Researcher: The target is Homeodomain-only protein: MATEKSVIPTEEQLEILEYHFCKVNKHPDPTTLCLIAAETGLSEEQTLKWFKQRLAEWRKSEGLPSESGSVRD

The starting design is an 82-residue minibinder: MKFSLKEVFMRATAKLGEKLGLEESTLRYIRSIIEEYLSKGDVDGLIEAFEKKYEEVKKINPDSAELDSGLIKLIKVRKARQ

Folding the sequences together gives this model.
């Protein structure tokens, strides 16, 4: 089942990612992403993708729009 | 998979140092601080060392100060997670 390691975190990695998402910052800046990547062993790209997906899931669970194209870059 | 505290800090230094474009001499100094304190298990001393370095360099080398601040933040988040 694992021809490529991708964005599926282990249970240990997920605990770290979830703590940062729920208790620290749902929109981590590049410096914070780098630190989380170092702690989990994931790449910065994998970490960013996880946070983007997790935020979309959180917005859906809260009844918020899944896309907010009015926010600035 | 579980990384030691030293490995996490060394990985963070390398990754953030590359992102910030820090010179190798600066990174070597940062790594020497990490090694000195963690070889003794002195995490509190490590925090204090980076806080002191931050204050000394924030006006001279703001990118180095940003790395110092990031390492301090990492330590504090890990302590809060307990």
């Amino acid at each position: 089942m694992a021809t490529e390691k991708s964005v599926i975190p282990t249970e240990e990695q997920l605990e770290i990612l979830e703590y940062h998402f729920c208790k620290v910052n749902k929109h981590p800046d590049p410096t914070t992403l780098c630190l989380i990547a170092a702690e989990t062993g994931l790449s910065e790209e994998q970490t960013l993708k996880w946070f983007k997906q997790r935020l979309a899931e959180w917005r859906k669970s809260e009844g918020l729009p899944s896309e907010s194209g009015s926010v600035r870059d | 998979m579980k990384f030691s505290l030293k490995e996490v800090f060394m990985r963070a230094t390398a990754k953030l140092g590359e992102k910030l474009g820090l010179e190798e001499s600066t990174l070597r100094y940062i790594r020497s601080i990490i090694e000195e304190y963690l070889s003794k298990g002195d995490v509190d001393g490590l925090i204090e060392a980076f806080e002191k370095k931050y204050e000394e360099v924030k006006k001279i080398n703001p990118d180095s100060a940003e790395l110092d601040s990031g390492l301090i933040k990492l330590i504090k988040v890990r302590k809060a997670r307990q």

How does it sit?

Modeller: All structures and outcomes here are computed, and none is measured. The binder's helices 1 and 4 lie against a mostly helical surface. Helix 1 meets target T31, C34, A38 and E39, while helix 4 reaches target Y19, H20, V24 and T32 and forms salt bridges to target E39. The binder's opening loop touches target E12 and G41.

Researcher: What does F3L+A12E+E66W do to the binder?

Modeller: It comes out far behind the start in the prediction. Originally, F3 rests on target G41, A12 in helix 1 grazes target L35 and A38, and E66 in helix 4 hydrogen-bonds to target T31. The variant has no reliable placement, and this trial cannot apportion blame.

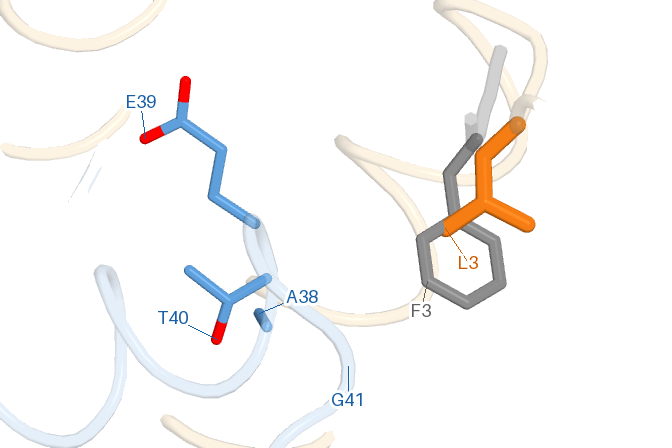
F3L laid onto the earlier pose near target E39 and G41, with the old side chain gray, the new one orange and target residues blue. Only one of the repeated predictions is pictured each time, with dashes for its possible hydrogen bonds; the text follows the consensus of the predictions, so the two can differ.

Researcher: And V8F, in helix 1?

Modeller: The prediction puts it behind. Valine sits against target E39, while the phenylalanine variant cannot be placed with confidence. The ring may be too bulky for that space.

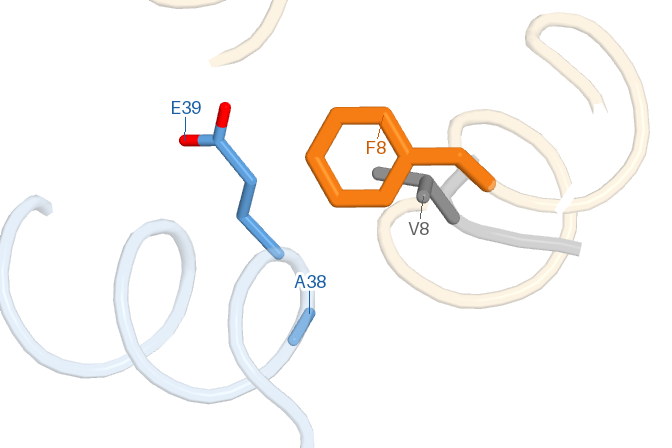
V8F beside target A38 and E39.

Researcher: What about K2Q, in the opening loop?

Modeller: It comes out about level. Glutamine keeps lysine's contact with target E12 and adds a backbone hydrogen bond to it, with no evident benefit.

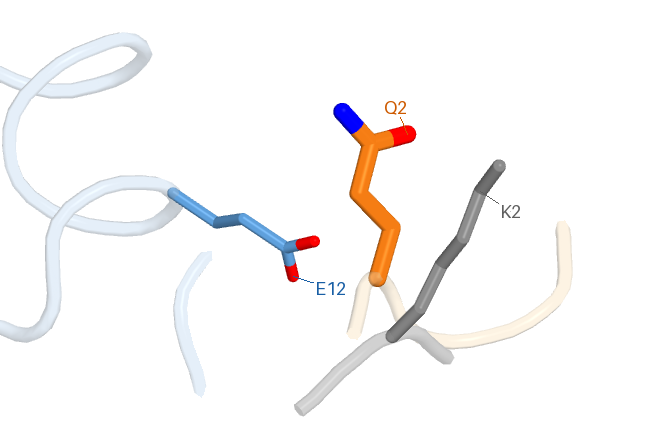
K2Q beside target E12.

Researcher: How does M1S+G70A+R78K fare?

Modeller: It roughly ties with the start. Residue 1 still skims target E12. In helix 4, alanine rests on target L35, which glycine hardly reaches, and K78 preserves arginine's salt bridge to target E39. Together these modest changes seem tolerated.

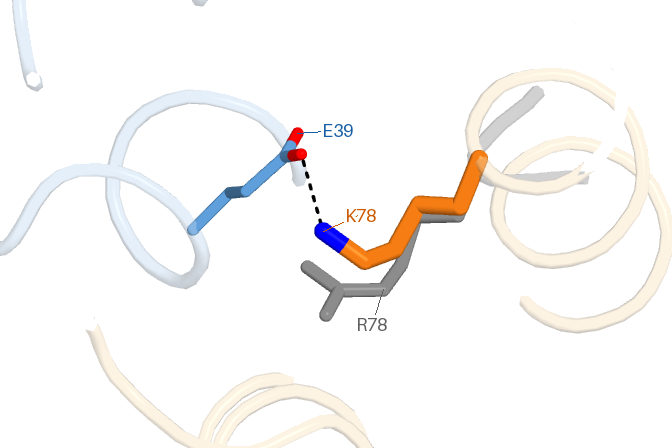
R78K beside target E39.

Researcher: And G70K alone?

Modeller: Again the prediction is about even. Lysine lies against target L35, forms a salt bridge with target D29 and hydrogen-bonds to target T31 and T32. Those additions may only repay the cost of pulling a flexible, charged side chain out of water.

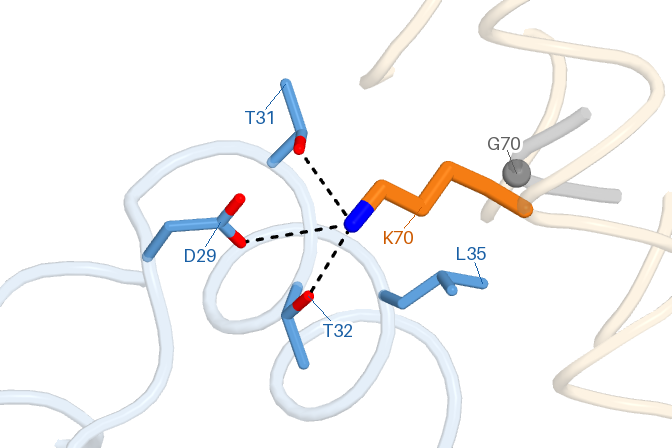
G70K among target D29, T31, T32 and L35.

Researcher: What happens with R11M, in helix 1?

Modeller: That trial falls behind. Arginine touches target A38 and hydrogen-bonds to its backbone. Methionine's side chain cannot donate that bond, which may be why the modelled placement becomes uncertain.

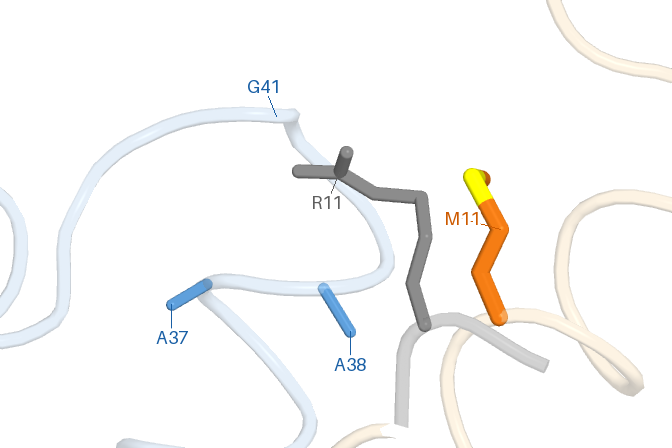
R11M near target A37, A38 and G41.

Researcher: What about A12E by itself?

Modeller: It lands far behind, without a dependable pose. Alanine sits close to target L35 and A38, so glutamate probably forces bulk and charge into a tight, nonpolar spot. This change could account for the earlier combined loss, though that does not clear F3L or E66W.

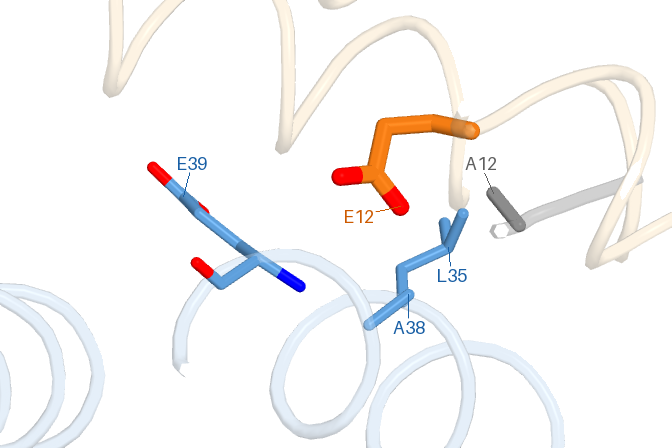
A12E near target L35, A38 and E39.

Researcher: And K2N?

Modeller: The prediction is essentially unchanged, so the start remains the incumbent. Asparagine trades lysine's packing against target E12 for a backbone hydrogen bond to it.

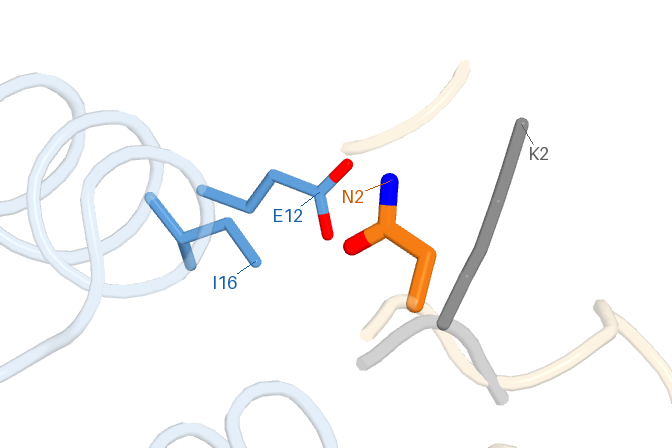
K2N near target E12 and I16.

Researcher: How about K2L?

Modeller: Leucine comes out ahead in the prediction and is carried forward. It keeps the contact with target E12, makes the backbone hydrogen bond and also reaches target Q13 and T40. Glutamine and asparagine make that bond without gaining, so the wider nonpolar packing is the likelier cause.

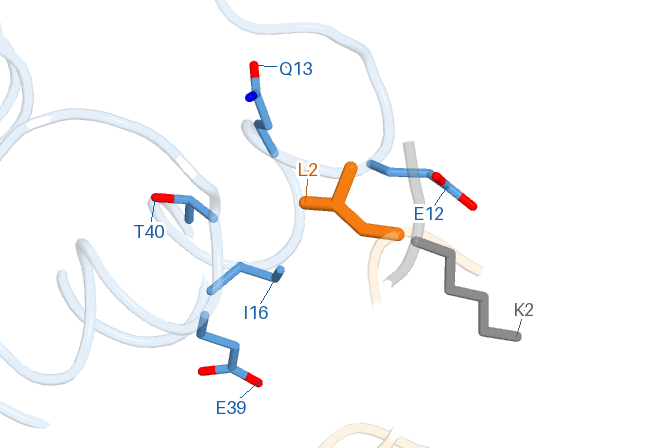
K2L among target E12, Q13 and T40.

Researcher: What does K73W do, in helix 4?

Modeller: It comes out far ahead and joins K2L in the incumbent. Lysine offers a hydrogen bond to target T32, whereas tryptophan spreads across target H20, V24, T32 and L35. A broad ring plausibly shields this largely nonpolar patch from water better than a thin, charged chain.

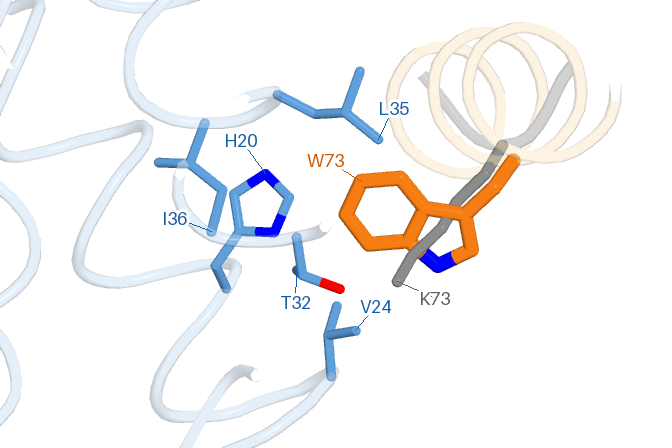
K73W among target H20, V24, T32 and L35.

Researcher: And L16H+K19M+G70A?

Modeller: This drops far behind the incumbent. In helix 1, L16 covers target T31, C34 and L35, while K19 touches target P30 and C34 and pairs with target E44. The variant has no trustworthy pose. G70A, beside target L35, is tolerated in an earlier combination, so suspicion falls on the more polar histidine or the lost salt bridge, though neither is isolated.

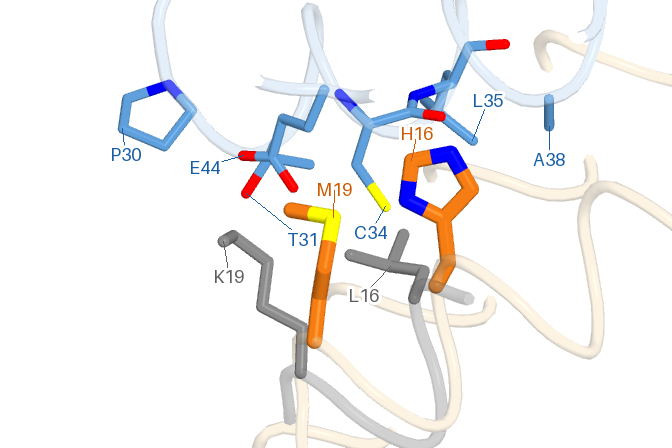
L16H+K19M laid onto the earlier pose near target T31, C34, L35 and E44.

Researcher: What about E66Y?

Modeller: Tyrosine comes out behind. It retains the hydrogen bond to target T31 and adds packing there. Elsewhere, binder L2 gains a backbone hydrogen bond to target E12, a contact that varies between models, and binder W73 loses touch with target V24. That slip might outweigh the additions.

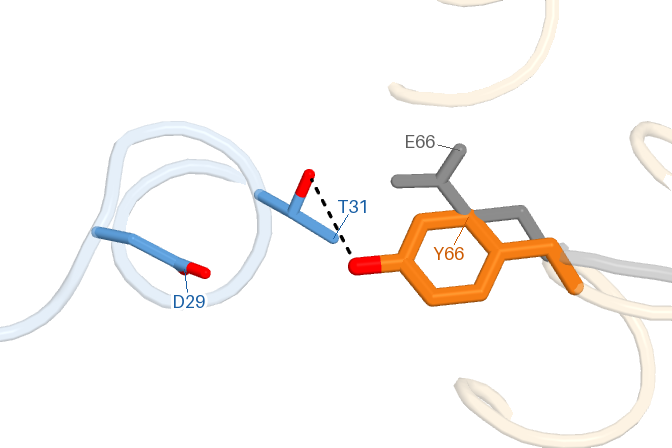
E66Y beside target D29 and T31.

Researcher: How does M1N+F3I+G70V compare?

Modeller: It is far behind in the prediction, and its placement is unresolved. In the incumbent, M1 brushes target E12, F3 covers target G41, and G70 just reaches target L35. Losing the flat ring or crowding position 70 with a branched side chain could hurt, but the effects cannot be separated.

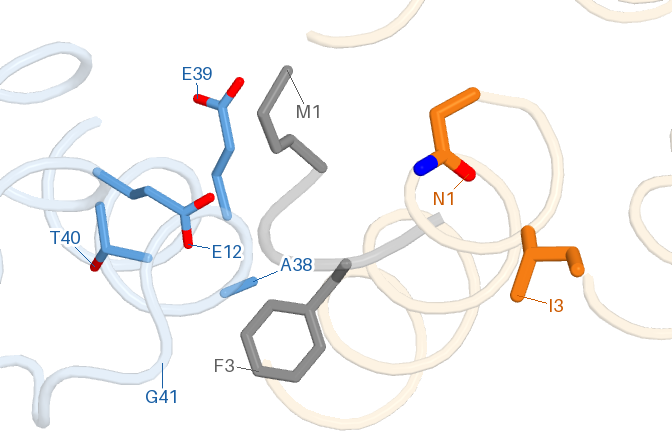
M1N+F3I laid onto the earlier pose near target E12, E39 and G41.

Researcher: And K15M, in helix 1?

Modeller: This moves ahead and becomes the incumbent. Lysine contacts target A38, while methionine lies against both target A37 and A38. An uncharged, flexible chain probably suits their methyl groups better.

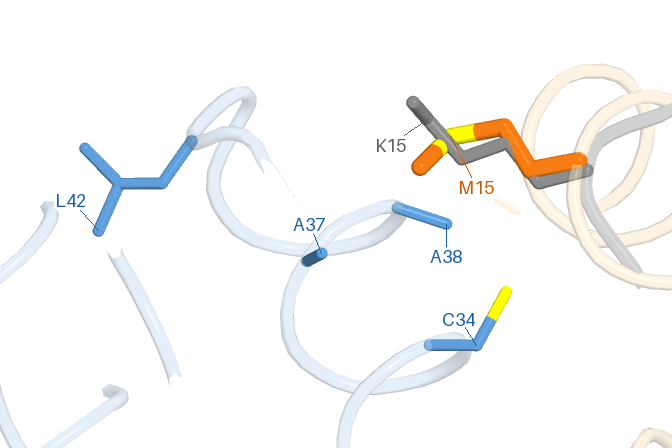
K15M beside target A37 and A38.

Researcher: What comes of M1S+F9L+W73F?

Modeller: The set comes out ahead in the prediction and is kept. F73 covers the same target residues as tryptophan. S1 loses methionine's backbone hydrogen bond to target E12, and position 9 in helix 1 has no lasting target contact either way. Binder L74 gains packing on target L35 and E39, as does binder V77 on target H20, while binder R78 and R81 lose their salt bridges to target E39. The smaller ring may let helix 4 settle differently, but no single change can take the credit.

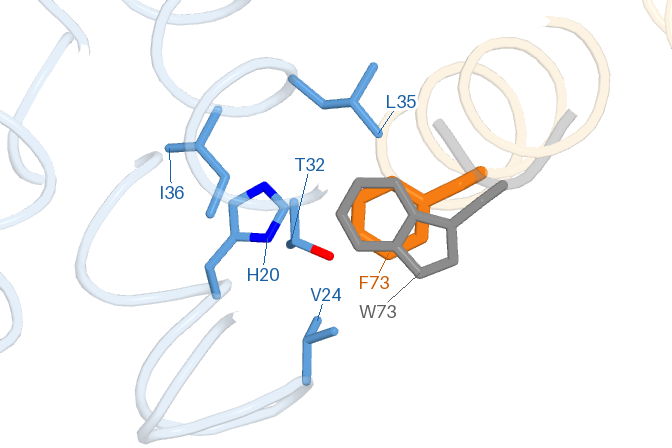
W73F among target H20, V24, T32 and L35.

Researcher: And D42E+E51K+N61F?

Modeller: The prediction places it far behind. Positions 42 and 61 are in loops and 51 is in helix 3, and none holds a target contact before or after. Binder M15 gains contact with target C34, but the contacts do not explain the loss.

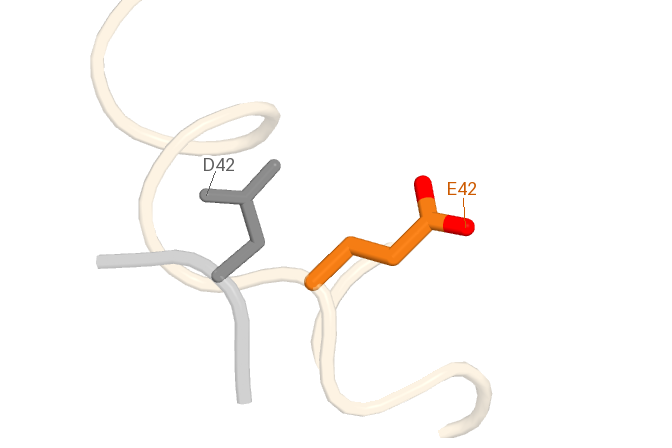
D42E, with no target residue close enough to be drawn.

Researcher: Which design is best overall?

Modeller: The one carrying M1S+K2L+F9L+K15M+K73F, which comes out far ahead of the start and has a confidently predicted interface: SLFSLKEVLMRATAMLGEKLGLEESTLRYIRSIIEEYLSKGDVDGLIEAFEKKYEEVKKINPDSAELDSGLIFLIKVRKARQ

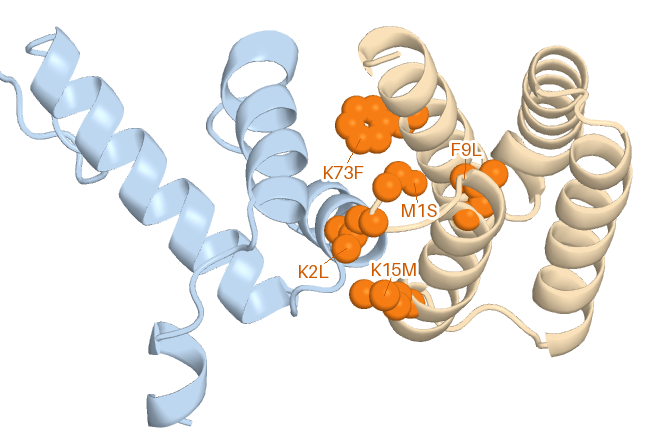
The whole final complex, target pale blue and binder pale orange, with side chains that differ from the start as orange spheres.

Researcher: What does this target want from a binder?

Modeller: The predictions favor nonpolar coverage, above all an aromatic ring at binder position 73 over target H20, V24, T32 and L35. They also favor leucine at 2 against target Q13 and T40, and methionine at 15 against target A37 and A38. Binder F3, V8, L16, L74, V77 and R81 complete the packing. The retained polar links run from binder R11 to the backbone of target A38, binder K19 to target E44, and binder E66 to target T31.

They disfavor glutamate at binder position 12 strongly, and also phenylalanine at 8, methionine at 11 and tyrosine at 66. Extra polar contacts at 2 or 70 bring no predicted gain by themselves, and changes away from the interface cannot be assumed harmless.